Designing a nanobody against the phosphocarrier protein NPr

The site on NPr, a phosphocarrier protein from Alphaproteobacteria, posed a problem of mixed chemistry. Nonpolar side chains on its helices lay among glutamates, aspartates and arginines, so a binder had to cover greasy surface without burying charges that lacked partners.

The target sequence: MPTRRFEIVNEKGLHARASARFVETVELFDARARVARDGLVAEGDSLMGLLMLTASRGTTIEVEASGAEAEAMLDALGELIATRFGEEM

The starting nanobody: ELQLVESGGGLVQAGGSLTVSCAASGFTLRDYISHWSRQAPGKERELVATITRRGRIDYADTVKGRFTISRDNAKNTLYLQMNSLKPEDTAMYYCARLQPGSPSDFYWGQGTQVTVSG

Computed backbone of the complex, before any changes:
Amino acid sequence: MPTRRFEIVNEKGLHARASARFVETVELFDARARVARDGLVAEGDSLMGLLMLTASRGTTIEVEASGAEAEAMLDALGELIATRFGEEM
Amino acid sequence: ELQLVESGGGLVQAGGSLTVSCAASGFTLRDYISHWSRQAPGKERELVATITRRGRIDYADTVKGRFTISRDNAKNTLYLQMNSLKPEDTAMYYCARLQPGSPSDFYWGQGTQVTVSG
Repeated sequence: MPTRRFEIVNEKGLHARASARFVETVELFDARARVARDGLVAEGDSLMGLLMLTASRGTTIEVEASGAEAEAMLDALGELIATRFGEEM
Repeated sequence: ELQLVESGGGLVQAGGSLTVSCAASGFTLRDYISHWSRQAPGKERELVATITRRGRIDYADTVKGRFTISRDNAKNTLYLQMNSLKPEDTAMYYCARLQPGSPSDFYWGQGTQVTVSG
């Protein structure tokens, strides 16, 4: 099962809007994401779970993917994060 | 023309049940992540229940097992069924839609008051 690490680079981090974009991206694929930060774990399609990770700018999240489109999902999540969830900062 | 209109609030005795609803217009509710939040007097607004585009549902620990969120796509309406109500559930209840690409996190309705006595 592929696993990738992503650094949060947007100013507000994984706040409500960013977490929702994450969830929307996960739900585009036939795949599941398990997201971890410092021992905290959330499902990638759980808005409440992602918010509880409190992943601020500069933190690293680890995403373990499973399912038929796991690699494609991870590619899309990486791009989403690298482009700051569409935020200017 | 976007509108979210909550209704169904009222006064109910502790242990009772109440369903609040949120009629959406100007957009298709199913295309967005939606949620119910509540705000008690003197407190911050808190998430109560969320539903994703694919129908993934999550609840706050304080309401888990007592509240049920649902979405009727034909009526473009979001519901919150509240059972085993407690006085601490007293709050203004708001439905919201996630507002992607906007500086605001959510687009909110006006709220409906739920008051639990006893």

All structures and binding changes described here were computed from modelled interfaces, and none was measured. Residues are numbered sequentially along each chain, not by an antibody scheme. Every substitution was made in the nanobody, on the running best.

Trial 1. T52->R and R56->H changed CDR2, where T52 touched target V23 and hydrogen-bonded to target E27, and R56 met target S46 and formed a salt bridge with target D45. The pair was predicted to weaken binding greatly and was dropped. No reliable complex emerged, so crowding at 52 and loss of the salt bridge were only possible explanations.

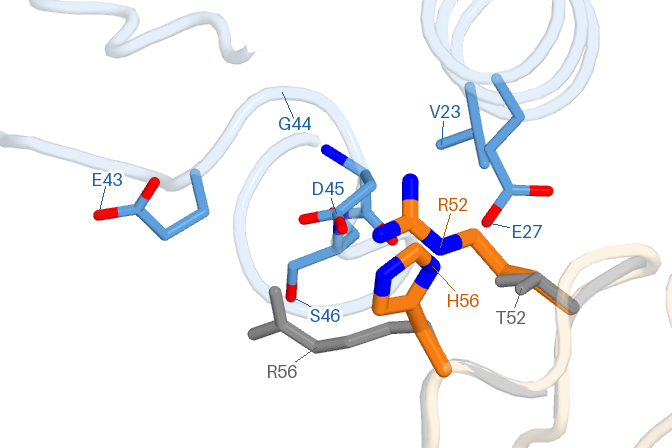
T52->R and R56->H overlaid on the earlier pose near target E27 and D45, with old side chains gray, new ones orange and target residues blue. Only one of the repeated predictions is pictured each time, with dashes for its possible hydrogen bonds; the text follows the consensus of the predictions, so the two can differ.

Trial 2. S102->Q lengthened a CDR3 residue that only grazed target R17. The predicted effect was neutral, and serine stayed. Glutamine remained just as peripheral, and a new backbone hydrogen bond from binder R53 to target E27 brought no evident benefit.

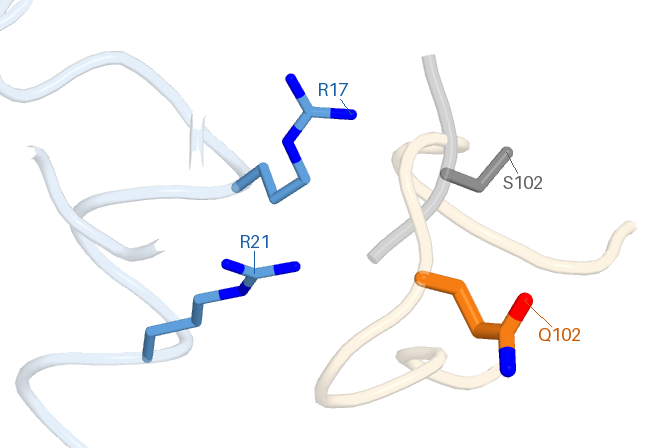
S102->Q near target R17 and R21.

Trial 3. R54->I, D58->I and Y59->V made CDR2 more hydrophobic. R54 had hydrogen-bonded to target E27 and F29, and D58 to target S46, while Y59 brushed target M48. The predicted effect was strongly negative, and all were discarded. The pose was uncertain, but removing side-chain hydrogen bonds plausibly contributed.

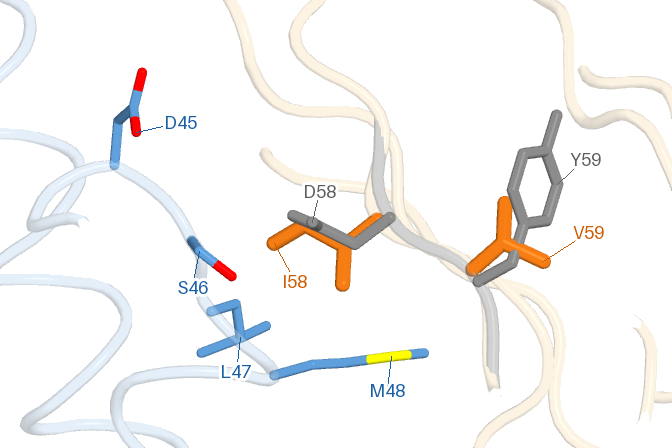
D58->I and Y59->V overlaid on the earlier pose near target S46 and M48.

Trial 4. I33->H, R54->F and R56->H introduced three rings. I33, in CDR1, had rested on target A20, V23 and E24, while the arginines held target E27 and D45. The set was predicted to weaken binding and was not kept. H33 hydrogen-bonded to target E24 and F54 lay along that helix, but H56 replaced a salt bridge with a hydrogen bond, and binder T52 lost target E27. The new contacts apparently did not repay those losses.

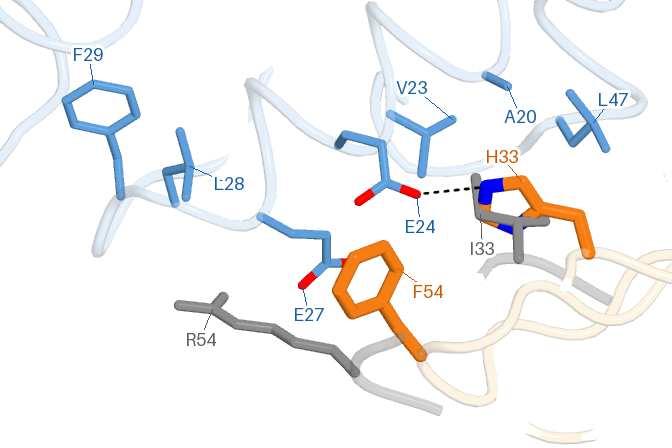
I33->H and R54->F near target A20, V23, E24 and E27.

Trial 5. I33->Y enlarged the same helix-facing residue, alongside S104->D and F106->K in CDR3. S104 had skimmed target R17, and F106 had leaned on target A16. Predicted binding weakened sharply, so the starting design remained the running best. The model gave no dependable arrangement; excess bulk at 33 or charge at 106 could have been responsible.

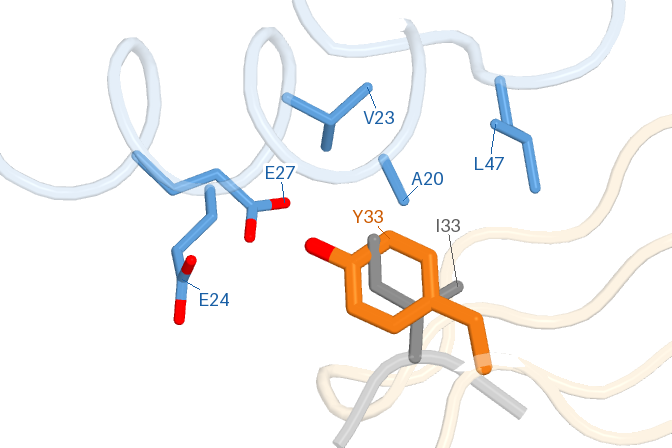
I33->Y near target A20, V23 and E24.

Trial 6. L98->F replaced a CDR3 leucine that touched target A20. It was predicted to strengthen binding and was carried forward. Phenylalanine kept that contact and also reached target R17, R21 and E24. Long charged side chains have nonpolar stems, and the broad ring probably profited from covering them. Binder R53 also gained a backbone hydrogen bond to target E27.

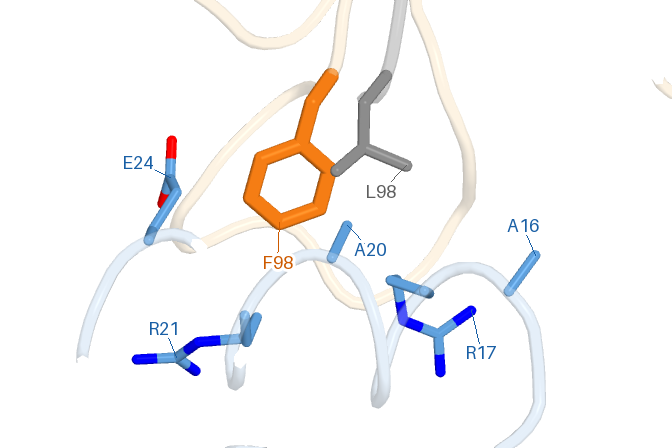
L98->F near target R17, A20, R21 and E24.

Trial 7. R53->Y and R54->K replaced two arginines whose backbones hydrogen-bonded to target E27. The predicted effect was large and negative, so both arginines stayed. Y53 hardly reached target E27, while K54 held it but lost the bond to the backbone of target F29. Poorer hydrogen bonding and less positive charge beside an acidic patch were likely costs, though neither substitution was isolated.

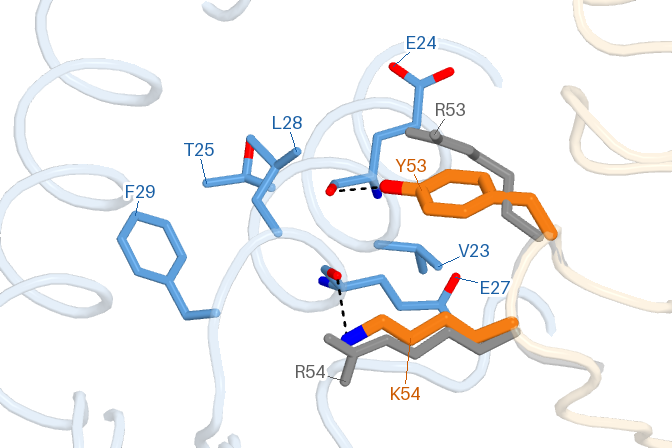
R53->Y and R54->K near target E27 and F29.

Trial 8. I33->L reshaped the contact with target A20, V23 and E24, together with G101->D and S104->D at CDR3 positions with little or no target contact. The predicted effect was positive, and all three entered the running best. L33 exchanged target E24 for target L47, giving it wholly nonpolar partners. The aspartates made no substantial contact but might have attracted the target's arginines from a distance, so credit could not be assigned.

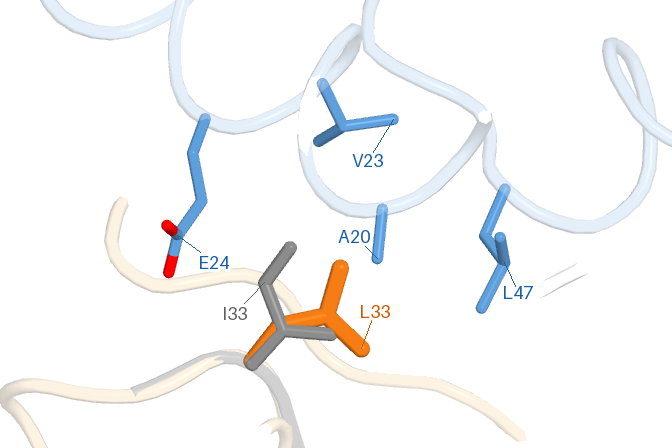
I33->L near target A20, V23, E24 and L47.

Trial 9. D58->Y and D105->G removed two carboxylates. D58 had contacted target S46 and M48, and D105 had lain against target R17. Together they were predicted to strengthen binding, and both were kept. Y58 spread over target E43, D45 and S46 and hydrogen-bonded to that aspartate, while binder P100 gained a backbone hydrogen bond to target R17. A neutral donor probably suited the acidic patch, although glycine may also have helped CDR3 settle.

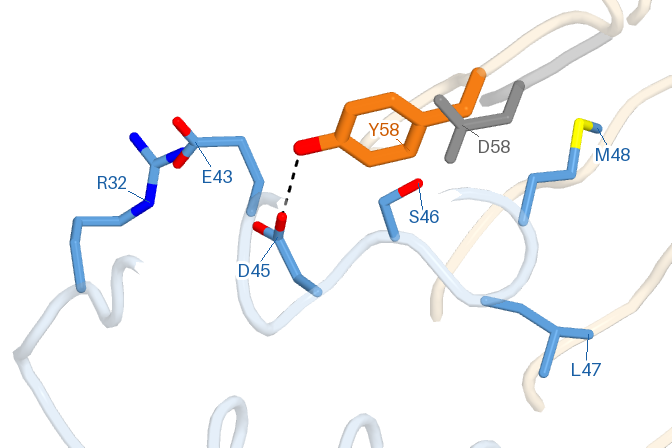
D58->Y near target E43, D45 and S46.

Trial 10. L33->G removed the side chain covering target A20 and V23, while Y59->H and S102->R changed marginal contacts with target M48 and R17. The combination was predicted to weaken binding severely and was rejected. No trustworthy pose resulted, but lost nonpolar packing at 33 was a reasonable suspect.

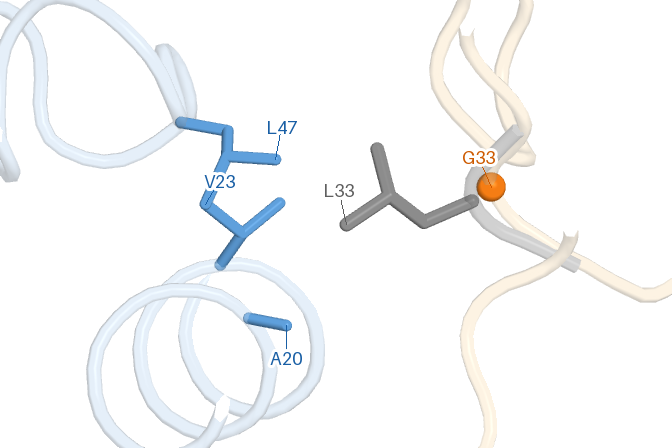
L33->G overlaid on the earlier pose near target A20, V23 and L47.

Trial 11. H35->F in CDR1 and S102->N in CDR3 altered residues that scarcely reached target L47 and R17, respectively. Predicted binding was essentially unchanged, and neither was adopted. F35 did settle against target L47, so an added contact was no guarantee of improvement.

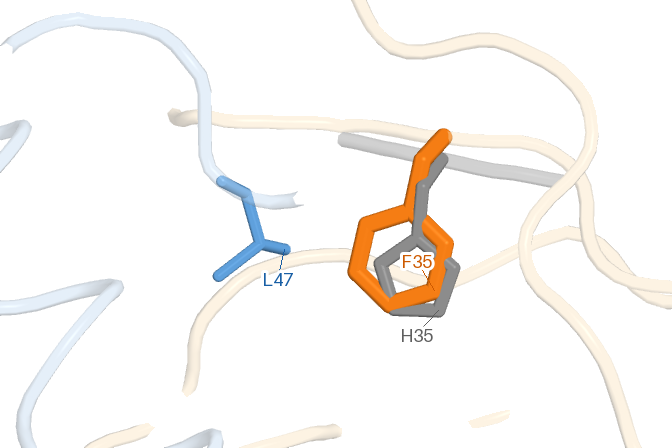
H35->F near target L47.

Trial 12. Y58->E replaced the ring over target E43, D45 and S46, while P103->Y and G105->W enlarged residues at the fringe of target R17. The predicted effect was strongly negative, and the running best stood. E58 hydrogen-bonded to target S46 and nearby backbone, and W105 met target A16 and R17, but binder framework residues L47 and T50 lost contact with target L47. That loss, or returning negative charge to an acidic neighborhood, may have outweighed the gains.

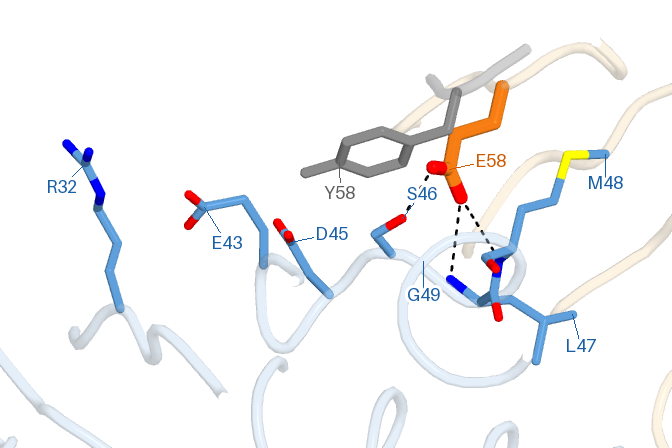
Y58->E near target E43, D45, S46 and M48.

Trial 13. T52->V removed a hydroxyl from a residue hydrogen-bonded to target E27, and D104->S restored serine at the edge of target A16 and R17. The pair was predicted to weaken binding and was set aside. Valine, similar in shape to threonine, still touched target E27 and D45 but lacked the hydrogen bond. This was the likeliest cost, though the charge at 104 may also have mattered.

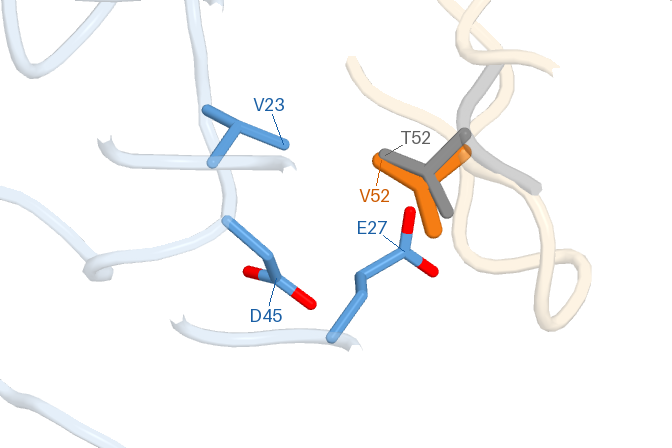
T52->V near target V23, E27 and D45.

Trial 14. Y58->W alone enlarged the ring that covered target E43, D45 and S46. Predicted binding weakened greatly, so tyrosine stayed. Tryptophan touched target M48 instead, giving up the hydrogen bond to target D45, and binder contacts with target A20 and L47 also fell away. The position apparently required tyrosine's shape or hydroxyl as well as a ring.

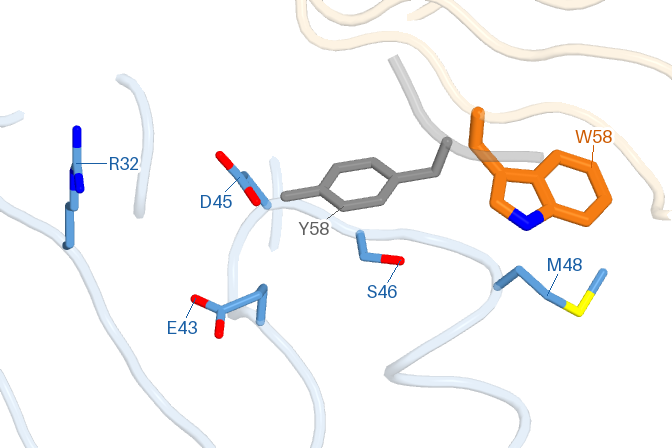
Y58->W near target E43, D45, S46 and M48.

Trial 15. R54->K changed a partner of target E27, and F106->V shrank a residue that by then covered target A16, A20 and L47. The predicted effect was large and negative, and neither was retained. Without a credible pose, lysine's more limited hydrogen bonding and valine's shorter reach both remained possible causes.

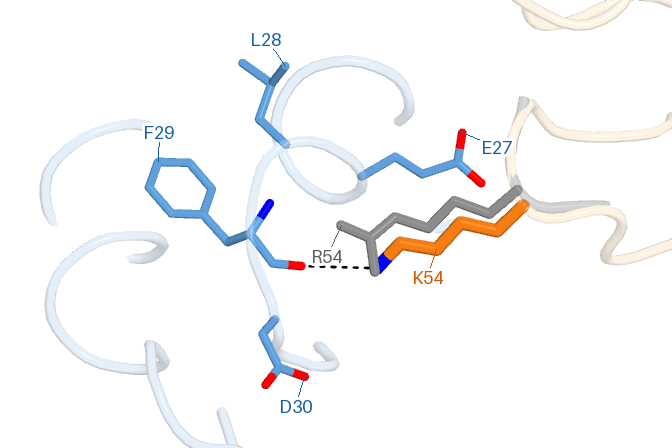
R54->K near target E27, F29 and D30.

Trial 16. T52->R, this time alone, replaced the threonine lying against target E27 and D45. It was predicted to weaken binding greatly and was discarded. The complex could not be modelled reliably. Despite the acidic neighbors, arginine was probably too large, and this substitution could by itself have explained trial 1.

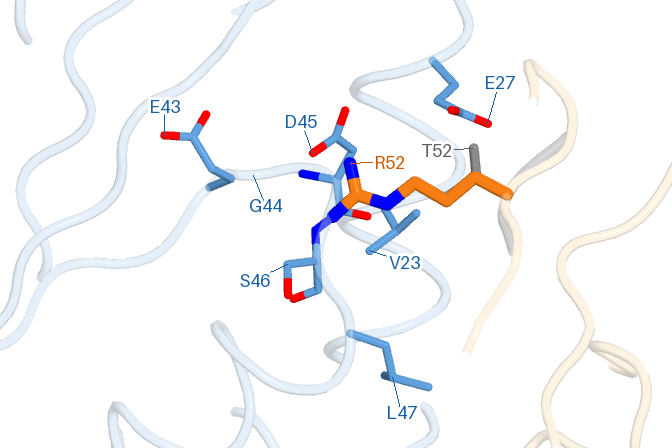
T52->R overlaid on the earlier pose near target V23, E27 and D45.

The overall best came from trial 9 and carried I33->L, D58->Y, L98->F, G101->D, S104->D and D105->G. Its interface was modelled with confidence, and its predicted binding was far stronger than that of the starting nanobody.

The final sequence: ELQLVESGGGLVQAGGSLTVSCAASGFTLRDYLSHWSRQAPGKERELVATITRRGRIYYADTVKGRFTISRDNAKNTLYLQMNSLKPEDTAMYYCARFQPDSPDGFYWGQGTQVTVSG

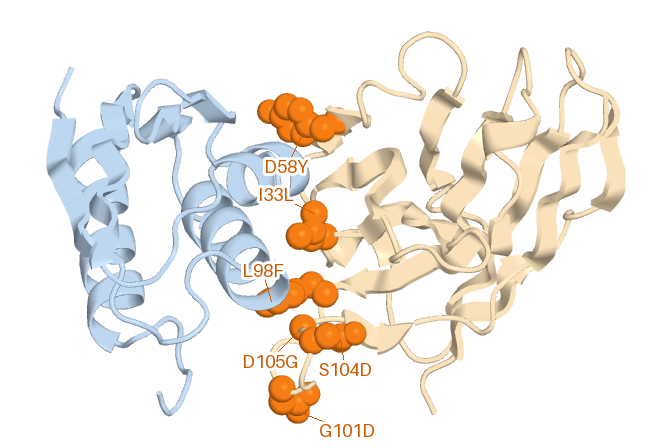
The final complex, with the target pale blue, the binder pale orange and side chains that differ from the start as orange spheres.

For this target, the predictions favored nonpolar cover on the helices and hydrogen-bond donors beside the acids. On the binder, the cover came from a medium aliphatic residue at 33, phenylalanines at 98 and 106, and framework L47 and T50. The donors were a small hydroxyl-bearing residue at 52, arginines at 53, 54 and 56, and tyrosine at 58, gathered around target E27 and D45. Only the gain from F98 was isolated. The predictions argued most directly against arginine at 52 and tryptophan at 58 and, through combined substitutions, against replacing those CDR2 arginines, placing glycine or a ring at 33, or removing the ring at 106.